Side-chain substitutions in a nanobody designed against a bacterial protein

The target was a bacterial putative restriction endonuclease domain-containing protein, possibly a single domain of it, with the sequence: MAYFDVAPDLVVEVLSPDDRAVDLNQKLREYFEIGVHLVWVADPEARVVSAYRSLTDIREFDASATLPGDDVLPGFEVAVGSLFEE

The starting binder was a nanobody (VHH) with the sequence: QVQLQESGGGLVQAGGSLRLSCTTSGLTSILSTISWFRQAPGEEREFVGAINIKLGLTDYADSVKGRFTISRDNAKNTFYLQMNSLKTEDTAVYYCAARDKSSYSGRYAVNYWGQGTQVTVSS

Backbone model:
Amino acid sequence: MAYFDVAPDLVVEVLSPDDRAVDLNQKLREYFEIGVHLVWVADPEARVVSAYRSLTDIREFDASATLPGDDVLPGFEVAVGSLFEE
Amino acid sequence: QVQLQESGGGLVQAGGSLRLSCTTSGLTSILSTISWFRQAPGEEREFVGAINIKLGLTDYADSVKGRFTISRDNAKNTFYLQMNSLKTEDTAVYYCAARDKSSYSGRYAVNYWGQGTQVTVSS
Repeated sequence: MAYFDVAPDLVVEVLSPDDRAVDLNQKLREYFEIGVHLVWVADPEARVVSAYRSLTDIREFDASATLPGDDVLPGFEVAVGSLFEE
Repeated sequence: QVQLQESGGGLVQAGGSLRLSCTTSGLTSILSTISWFRQAPGEEREFVGAINIKLGLTDYADSVKGRFTISRDNAKNTFYLQMNSLKTEDTAVYYCAARDKSSYSGRYAVNYWGQGTQVTVSS
């Protein structure tokens, strides 16, 4: 993975069936170590987005919820269910 | 309903070790984080550390970093606080705490509290 010279405010990870938890854990540690403010982890099988503000500060948004951009993407919001429709 | 029950508190000499347990029960699928707090007499409750239930990632207060470790059992119904190299200033009532997945949270936000278990570190 290539780092930016300046940490991004938001990172989005989309899980695949082959992803391992230990690999996600390492990515999350690295993102917060470099100063990323918010990480969204989308799980298409569970139809859930988990929003991390730190390794232990997590909010979960299921398919019935609206995912907000908070202070990182002001005014942005999206229905979680719509992210997983075809 | 979520219930948290601590155990394992007691008297230990400085430099010693102690392991606390937090058993979770009820509708535990709604939980995102298990945390430990402590409170010495006359003081505010103080954050000790937390574990991300889904991924097992941990975070600790600076005062305990390197000495305390949070872990969980294979059944994921019990969480542990391993306390090593204990000091007299670690004397406190230790609380297990939990946050749910859908609430607003900060590092110190808590939805559920245990009853507390006393840890006394003697010199």

The site combined a helical patch of the target (Leu24, Asn25, Leu28 and Arg29) with the stretch from Ala51 to Glu60, where Leu55 and Thr56 form a short loop between two strands. Of the nanobody's three binding loops, CDR1 contacted the short target loop, CDR2 spanned that loop and the helix, and CDR3 lay along the second strand. Residues are numbered sequentially along each chain, not by an antibody scheme.

All structures and changes in binding described here were computed from predicted interfaces, not measured. Each round made substitutions in the template, the best design so far, and was compared with it.

Round 1 tested G106H in CDR3, which scored below the template. Binder Gly106 had only grazed target Asp57, and the histidine variant could not be placed reliably on the target. Glycine fits spaces and backbone conformations that other residues cannot, so histidine may have been too bulky here.

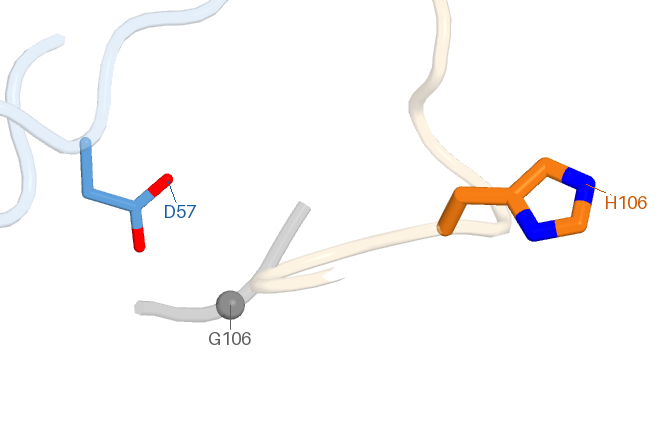
G106H near target Asp57, with the variant laid onto the template's pose and the old side chain in gray, the new one in orange and the target in blue. Each close-up shows one of several predicted models, with close polar atoms joined by dashes; the text goes by what most predictions agree on, which may be fewer bonds.

In round 2, the CDR1 substitution S32D was predicted to be deleterious. Binder Ser32 had made marginal contact with target Ile58, and the variant gave no dependable model of the complex. A charge beside a hydrophobic side chain may have been unfavorable, although so faint a contact is weak evidence.

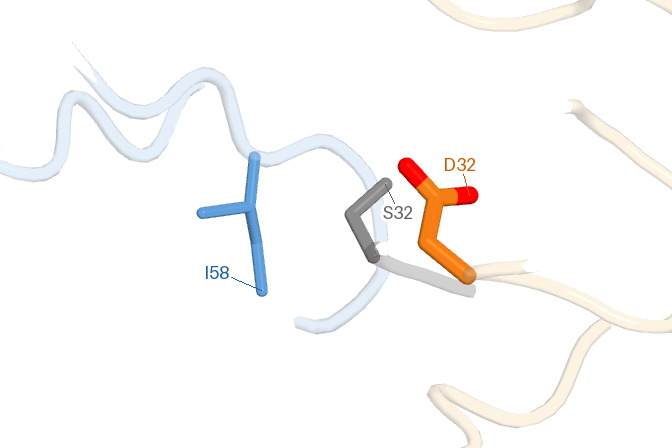
S32D shown with target Ile58.

Round 3 introduced A50N+L57N into CDR2 and scored far below the template. Binder Ala50 had rested against target Thr56, while binder Leu57 had nestled among target Asn25, Leu28, Arg29 and Leu55. The new contacts were uncertain. Putting polar amides at both positions probably sacrificed nonpolar packing, but the cost could not be divided between them.

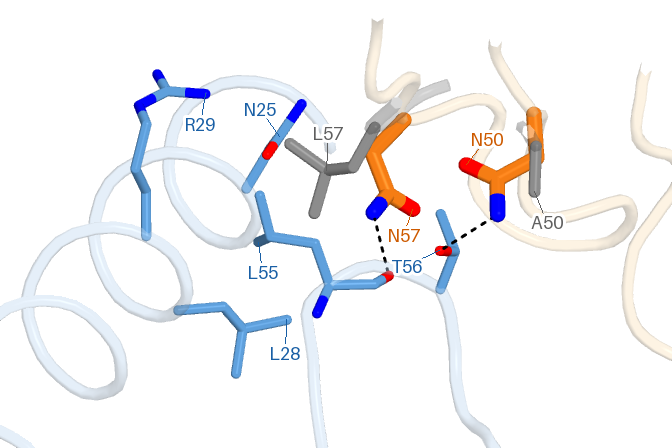
A50N+L57N with target Asn25, Leu28, Arg29, Leu55 and Thr56.

The pair in round 4, L55V+G106M, was predicted to be strongly deleterious. Binder Leu55, in CDR2, had packed against target Leu24 and Tyr52 and made a backbone hydrogen bond to target Asn25. No reliable pose emerged for the variant. The shorter valine may have failed to reach those packing partners, while methionine added bulk near target Asp57; either or both could have been responsible.

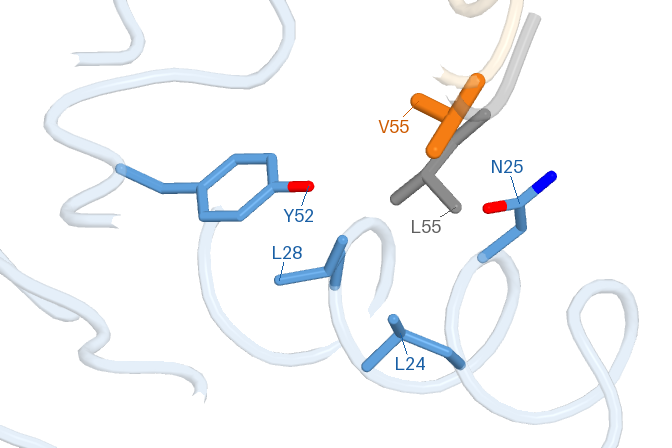
L55V with target Leu24, Asn25, Leu28 and Tyr52.

In round 5, K54G+L57V scored far below the template. Binder Lys54 had only brushed target Ser50 and Glu60, and the variant's position on the target was unresolved. Valine kept binder position 57 hydrophobic but shortened its reach toward the helix, and glycine may have made CDR2 more flexible. Neither effect was tested alone.

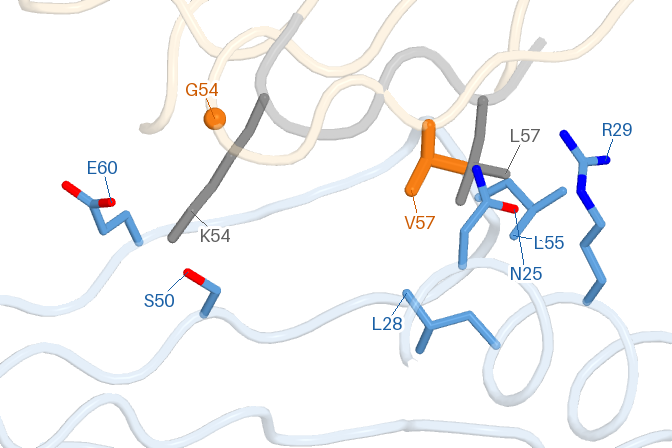
K54G+L57V with target Asn25, Leu28, Arg29, Ser50, Leu55 and Glu60.

Round 6 made the CDR2 substitution I51Q, which was predicted to be neutral and was not kept. Isoleucine and glutamine alike made only glancing contact with target Thr56. Tolerance of such a change in polarity suggested that this side chain contributed little to the interface.

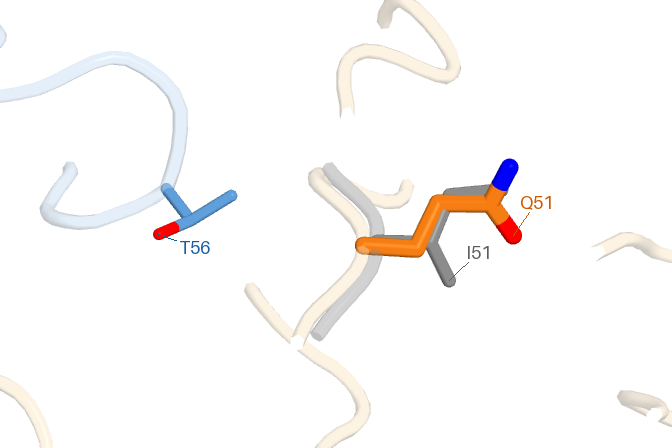
I51Q shown with target Thr56.

With L57I+S103I, round 7 scored below the template. Binder Ser103, in CDR3, had scarcely met target Arg59, and neither new isoleucine could be located with confidence. Isoleucine is the same size as leucine but branches nearer the backbone, so it may have fitted less well between the target's helix and loop. The change at position 103 may also have contributed.

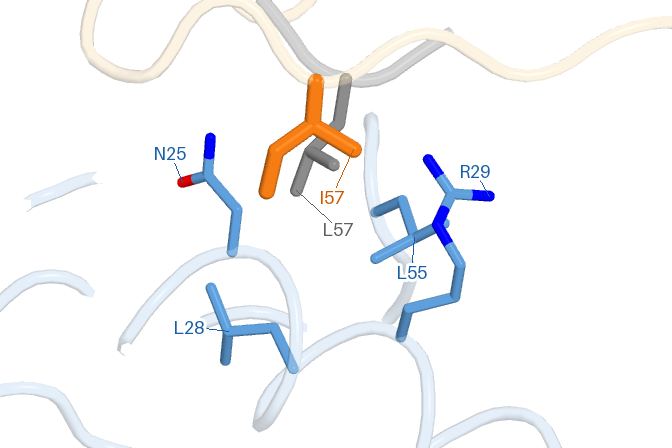
L57I with target Asn25, Leu28, Arg29 and Leu55.

Round 8 tested L57Y alone, and it was predicted to be strongly deleterious. The leucine's packing against the target helix and loop gave way to an ill-defined complex. Because nothing else was substituted, the loss could be assigned to binder position 57. A rigid ring ending in a hydroxyl was probably a poor match for the space that leucine had filled.

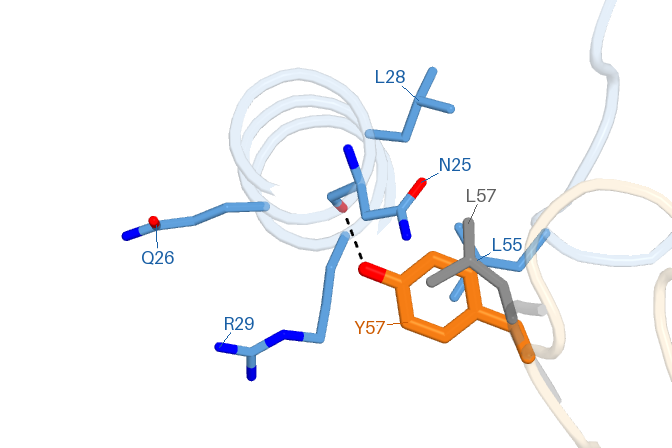
L57Y with target Asn25, Gln26, Leu28, Arg29 and Leu55.

S32Q, in round 9, scored below the template. The serine's light contact with target Ile58 did not explain the result, and the glutamine's contacts could not be established. Since uncharged glutamine and charged aspartate had both fallen short, charge alone was an unlikely cause. The small size of serine, or its hydroxyl, may have mattered.

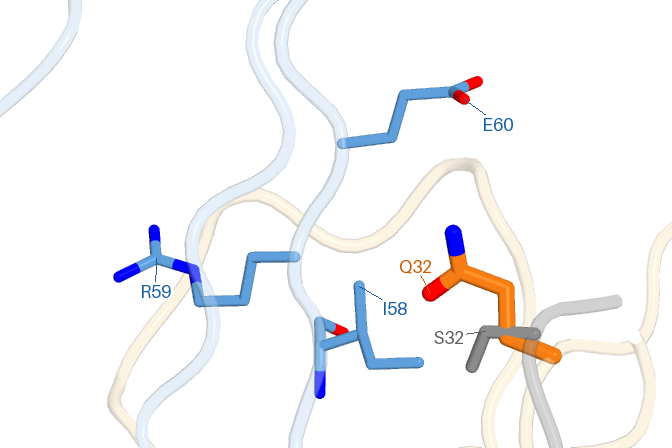
S32Q with target Ile58, Arg59 and Glu60.

In round 10, N52Q in CDR2 was predicted to be deleterious. Binder Asn52 had formed a hydrogen bond to the backbone of target Leu55 and lain against target Ile58. The variant had no trustworthy pose. Glutamine carries the same amide one methylene farther out, which plausibly upset the distance and angle that the hydrogen bond required.

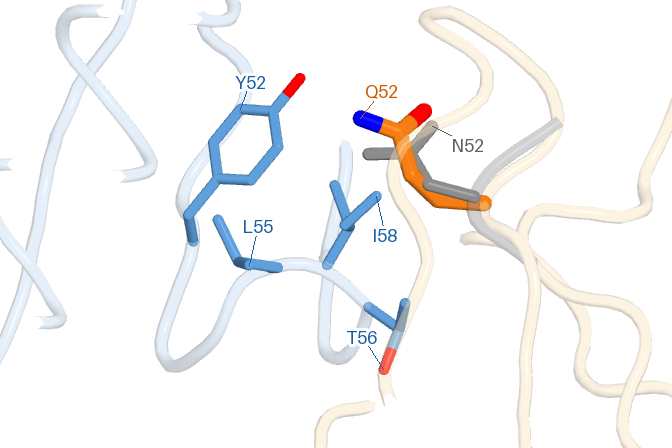
N52Q with target Tyr52, Leu55, Thr56 and Ile58.

Round 11 combined S32A+L57F and scored below the template. Alanine removed the binder's hydroxyl near target Ile58, and phenylalanine replaced the leucine facing the helix, though where either settled was unclear. A flat ring may have packed less well than leucine despite being hydrophobic, but the two substitutions could not be judged separately.

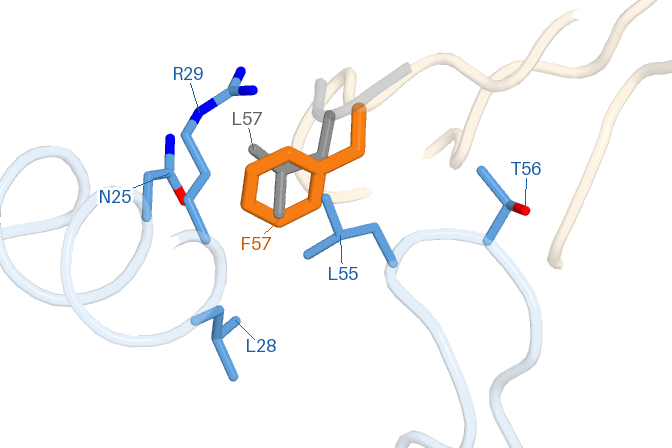
L57F with target Asn25, Leu28, Arg29, Leu55 and Thr56.

For round 12, the CDR2 pair K54A+D59T was predicted to be strongly deleterious. Binder Lys54 had been at the fringe of target Ser50 and Glu60, and binder Asp59 at the fringe of target Thr56. The variant lacked both charges and could not be modelled reliably in the complex. Such sparse contacts did not account for so large a loss.

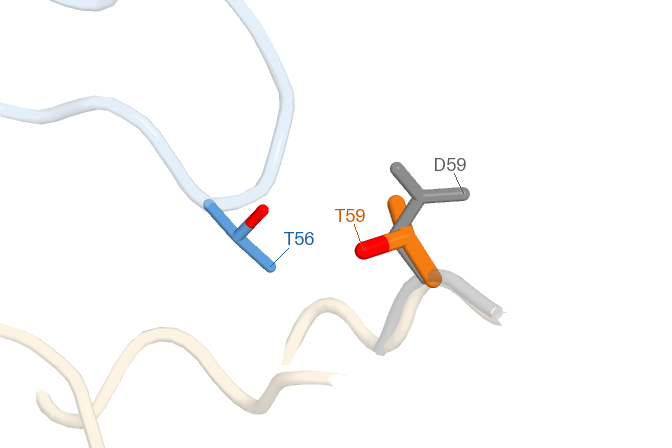
D59T near target Thr56, with the variant laid onto the template's pose.

Round 13 introduced Y104P into CDR3, which scored above the template. Binder Tyr104 had packed against target Arg59, whereas proline hardly reached it, so the residue's own contacts did not explain the gain. Proline restricts backbone rotation and may have held CDR3 in a shape suited to the target strand. This variant became the template.

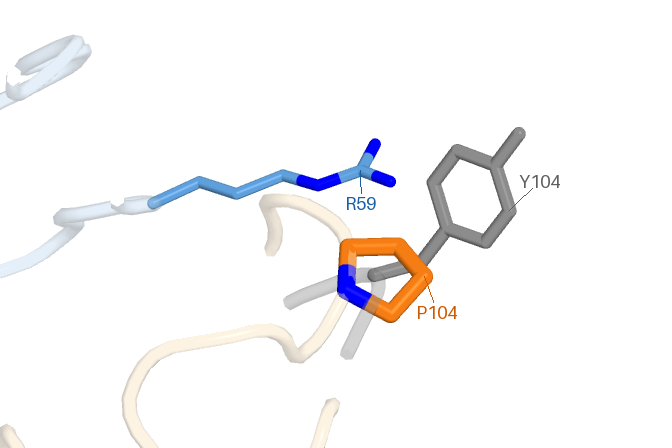
Y104P shown with target Arg59.

In round 14, D59E was predicted to be beneficial. In the template carrying Pro104, binder Asp59 had simply rested against target Thr56. Glutamate formed hydrogen bonds to target Ser54 and Thr56 and to the backbone of target Leu55 and Thr56, while also packing along these residues. Its extra methylene apparently brought the carboxylate within reach of the hydroxyls and backbone NH groups around the loop, which are good donors for a negatively charged acceptor. D59E joined Y104P in the template.

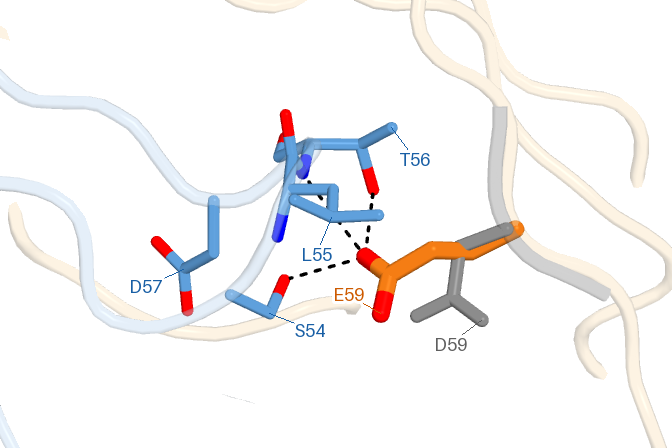
D59E with target Ser54, Leu55, Thr56 and Asp57.

Round 15 tested S102E+G106Y in CDR3, and the pair scored below the template. Binder Ser102 had made a backbone hydrogen bond to target Arg59, but glutamate only skimmed that residue. Binder Tyr106 kept the glycine's backbone hydrogen bond to target Asp57. Elsewhere, binder Glu59 lost its bond to the backbone of target Leu55, suggesting that one or both larger side chains had shifted the interface beyond their immediate surroundings.

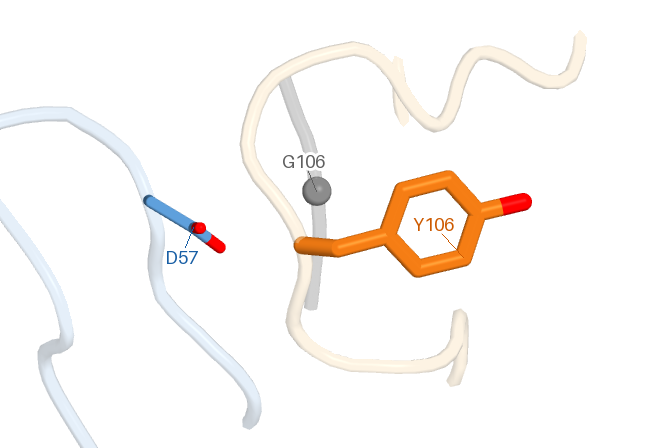
G106Y shown with target Asp57.

E59L, the substitution in round 16, was predicted to be strongly deleterious. Binder Glu59 had been hydrogen-bonded along target Ser54, Leu55 and Thr56, whereas the leucine variant had no well-defined placement. A leucine side chain can pack but cannot form hydrogen bonds, which supported the inference that this position depended on a suitably placed polar group.

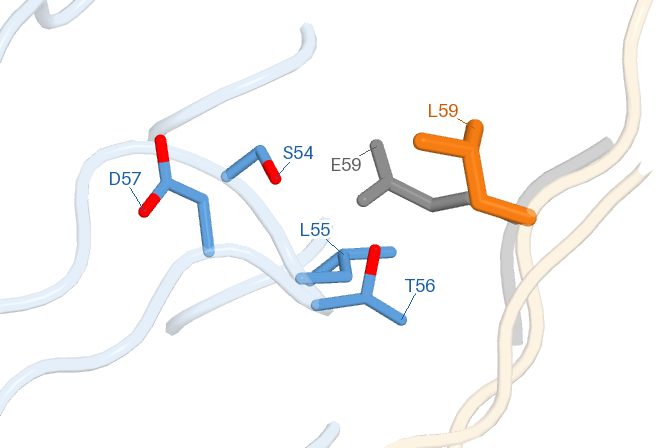
E59L with target Ser54, Leu55, Thr56 and Asp57.

In round 17, S102G scored about level with the template and was not carried forward. Glycine preserved the binder's backbone hydrogen bond to target Arg59. The serine side chain therefore seemed dispensable, as might be expected where the main chain supplies the contact.

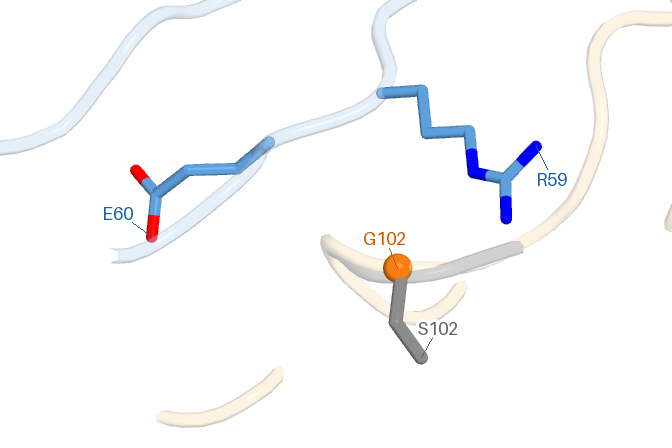
S102G with target Arg59 and Glu60.

Round 18 paired I51Y+S105N and scored above the template. Binder Tyr51, like the isoleucine before it, made minimal contact with target Thr56. In CDR3, Ser105 had only grazed target Arg53 and Asp57, but asparagine packed against both. It also formed hydrogen bonds to target Asp57 and to the backbone of target Ala51 and Asp57. An amide can both donate and accept hydrogen bonds, which may have suited it to bridging the two strands. These contacts made S105N a plausible source of the gain, but neither substitution was tested alone, and both were kept.

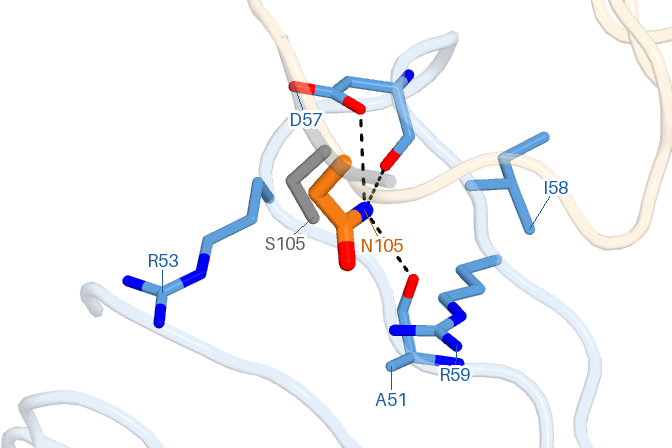
S105N with target Ala51, Arg53, Asp57, Ile58 and Arg59.

The best design overall carried I51Y+D59E+Y104P+S105N. It scored far above the starting nanobody, and its interface was predicted with confidence. Its sequence was: QVQLQESGGGLVQAGGSLRLSCTTSGLTSILSTISWFRQAPGEEREFVGAYNIKLGLTEYADSVKGRFTISRDNAKNTFYLQMNSLKTEDTAVYYCAARDKSSPNGRYAVNYWGQGTQVTVSS

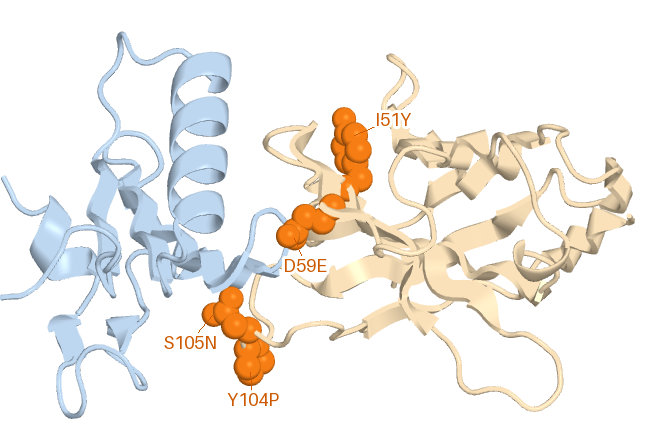
The whole final complex, with the target in pale blue, the binder in pale orange and the side chains of I51Y+D59E+Y104P+S105N as orange spheres.

Taken together, the predictions favored a binder that met the target's short loop and adjoining strands with polar groups of matching length. Binder position 59 preferred glutamate to aspartate or leucine for engaging target Ser54 to Thr56, whereas position 52 preferred asparagine to the longer glutamine. Binder Thr33 and Ala50 also contacted target Thr56. In the best design, target Asp57 formed a salt bridge with binder Arg99 and hydrogen bonds with binder Asn105 and the backbone of Gly106. The backbone of binder Lys101 and Ser102 bonded to target Glu60 and Arg59, and proline was favored over tyrosine at binder position 104, perhaps for shaping this part of CDR3.

Against the target helix, the predictions favored keeping leucine at binder positions 55 and 57. Every variant with a polar, beta-branched or aromatic residue at 57 scored below its template, although only tyrosine was tested alone, and the evidence at 55 came from a double substitution. Binder position 51 tolerated varied side chains, and 102 tolerated glycine. The changes to avoid, on these predictions, were replacing either leucine, enlarging binder Ser32 or Gly106, lengthening Asn52 and removing the carboxylate of Glu59.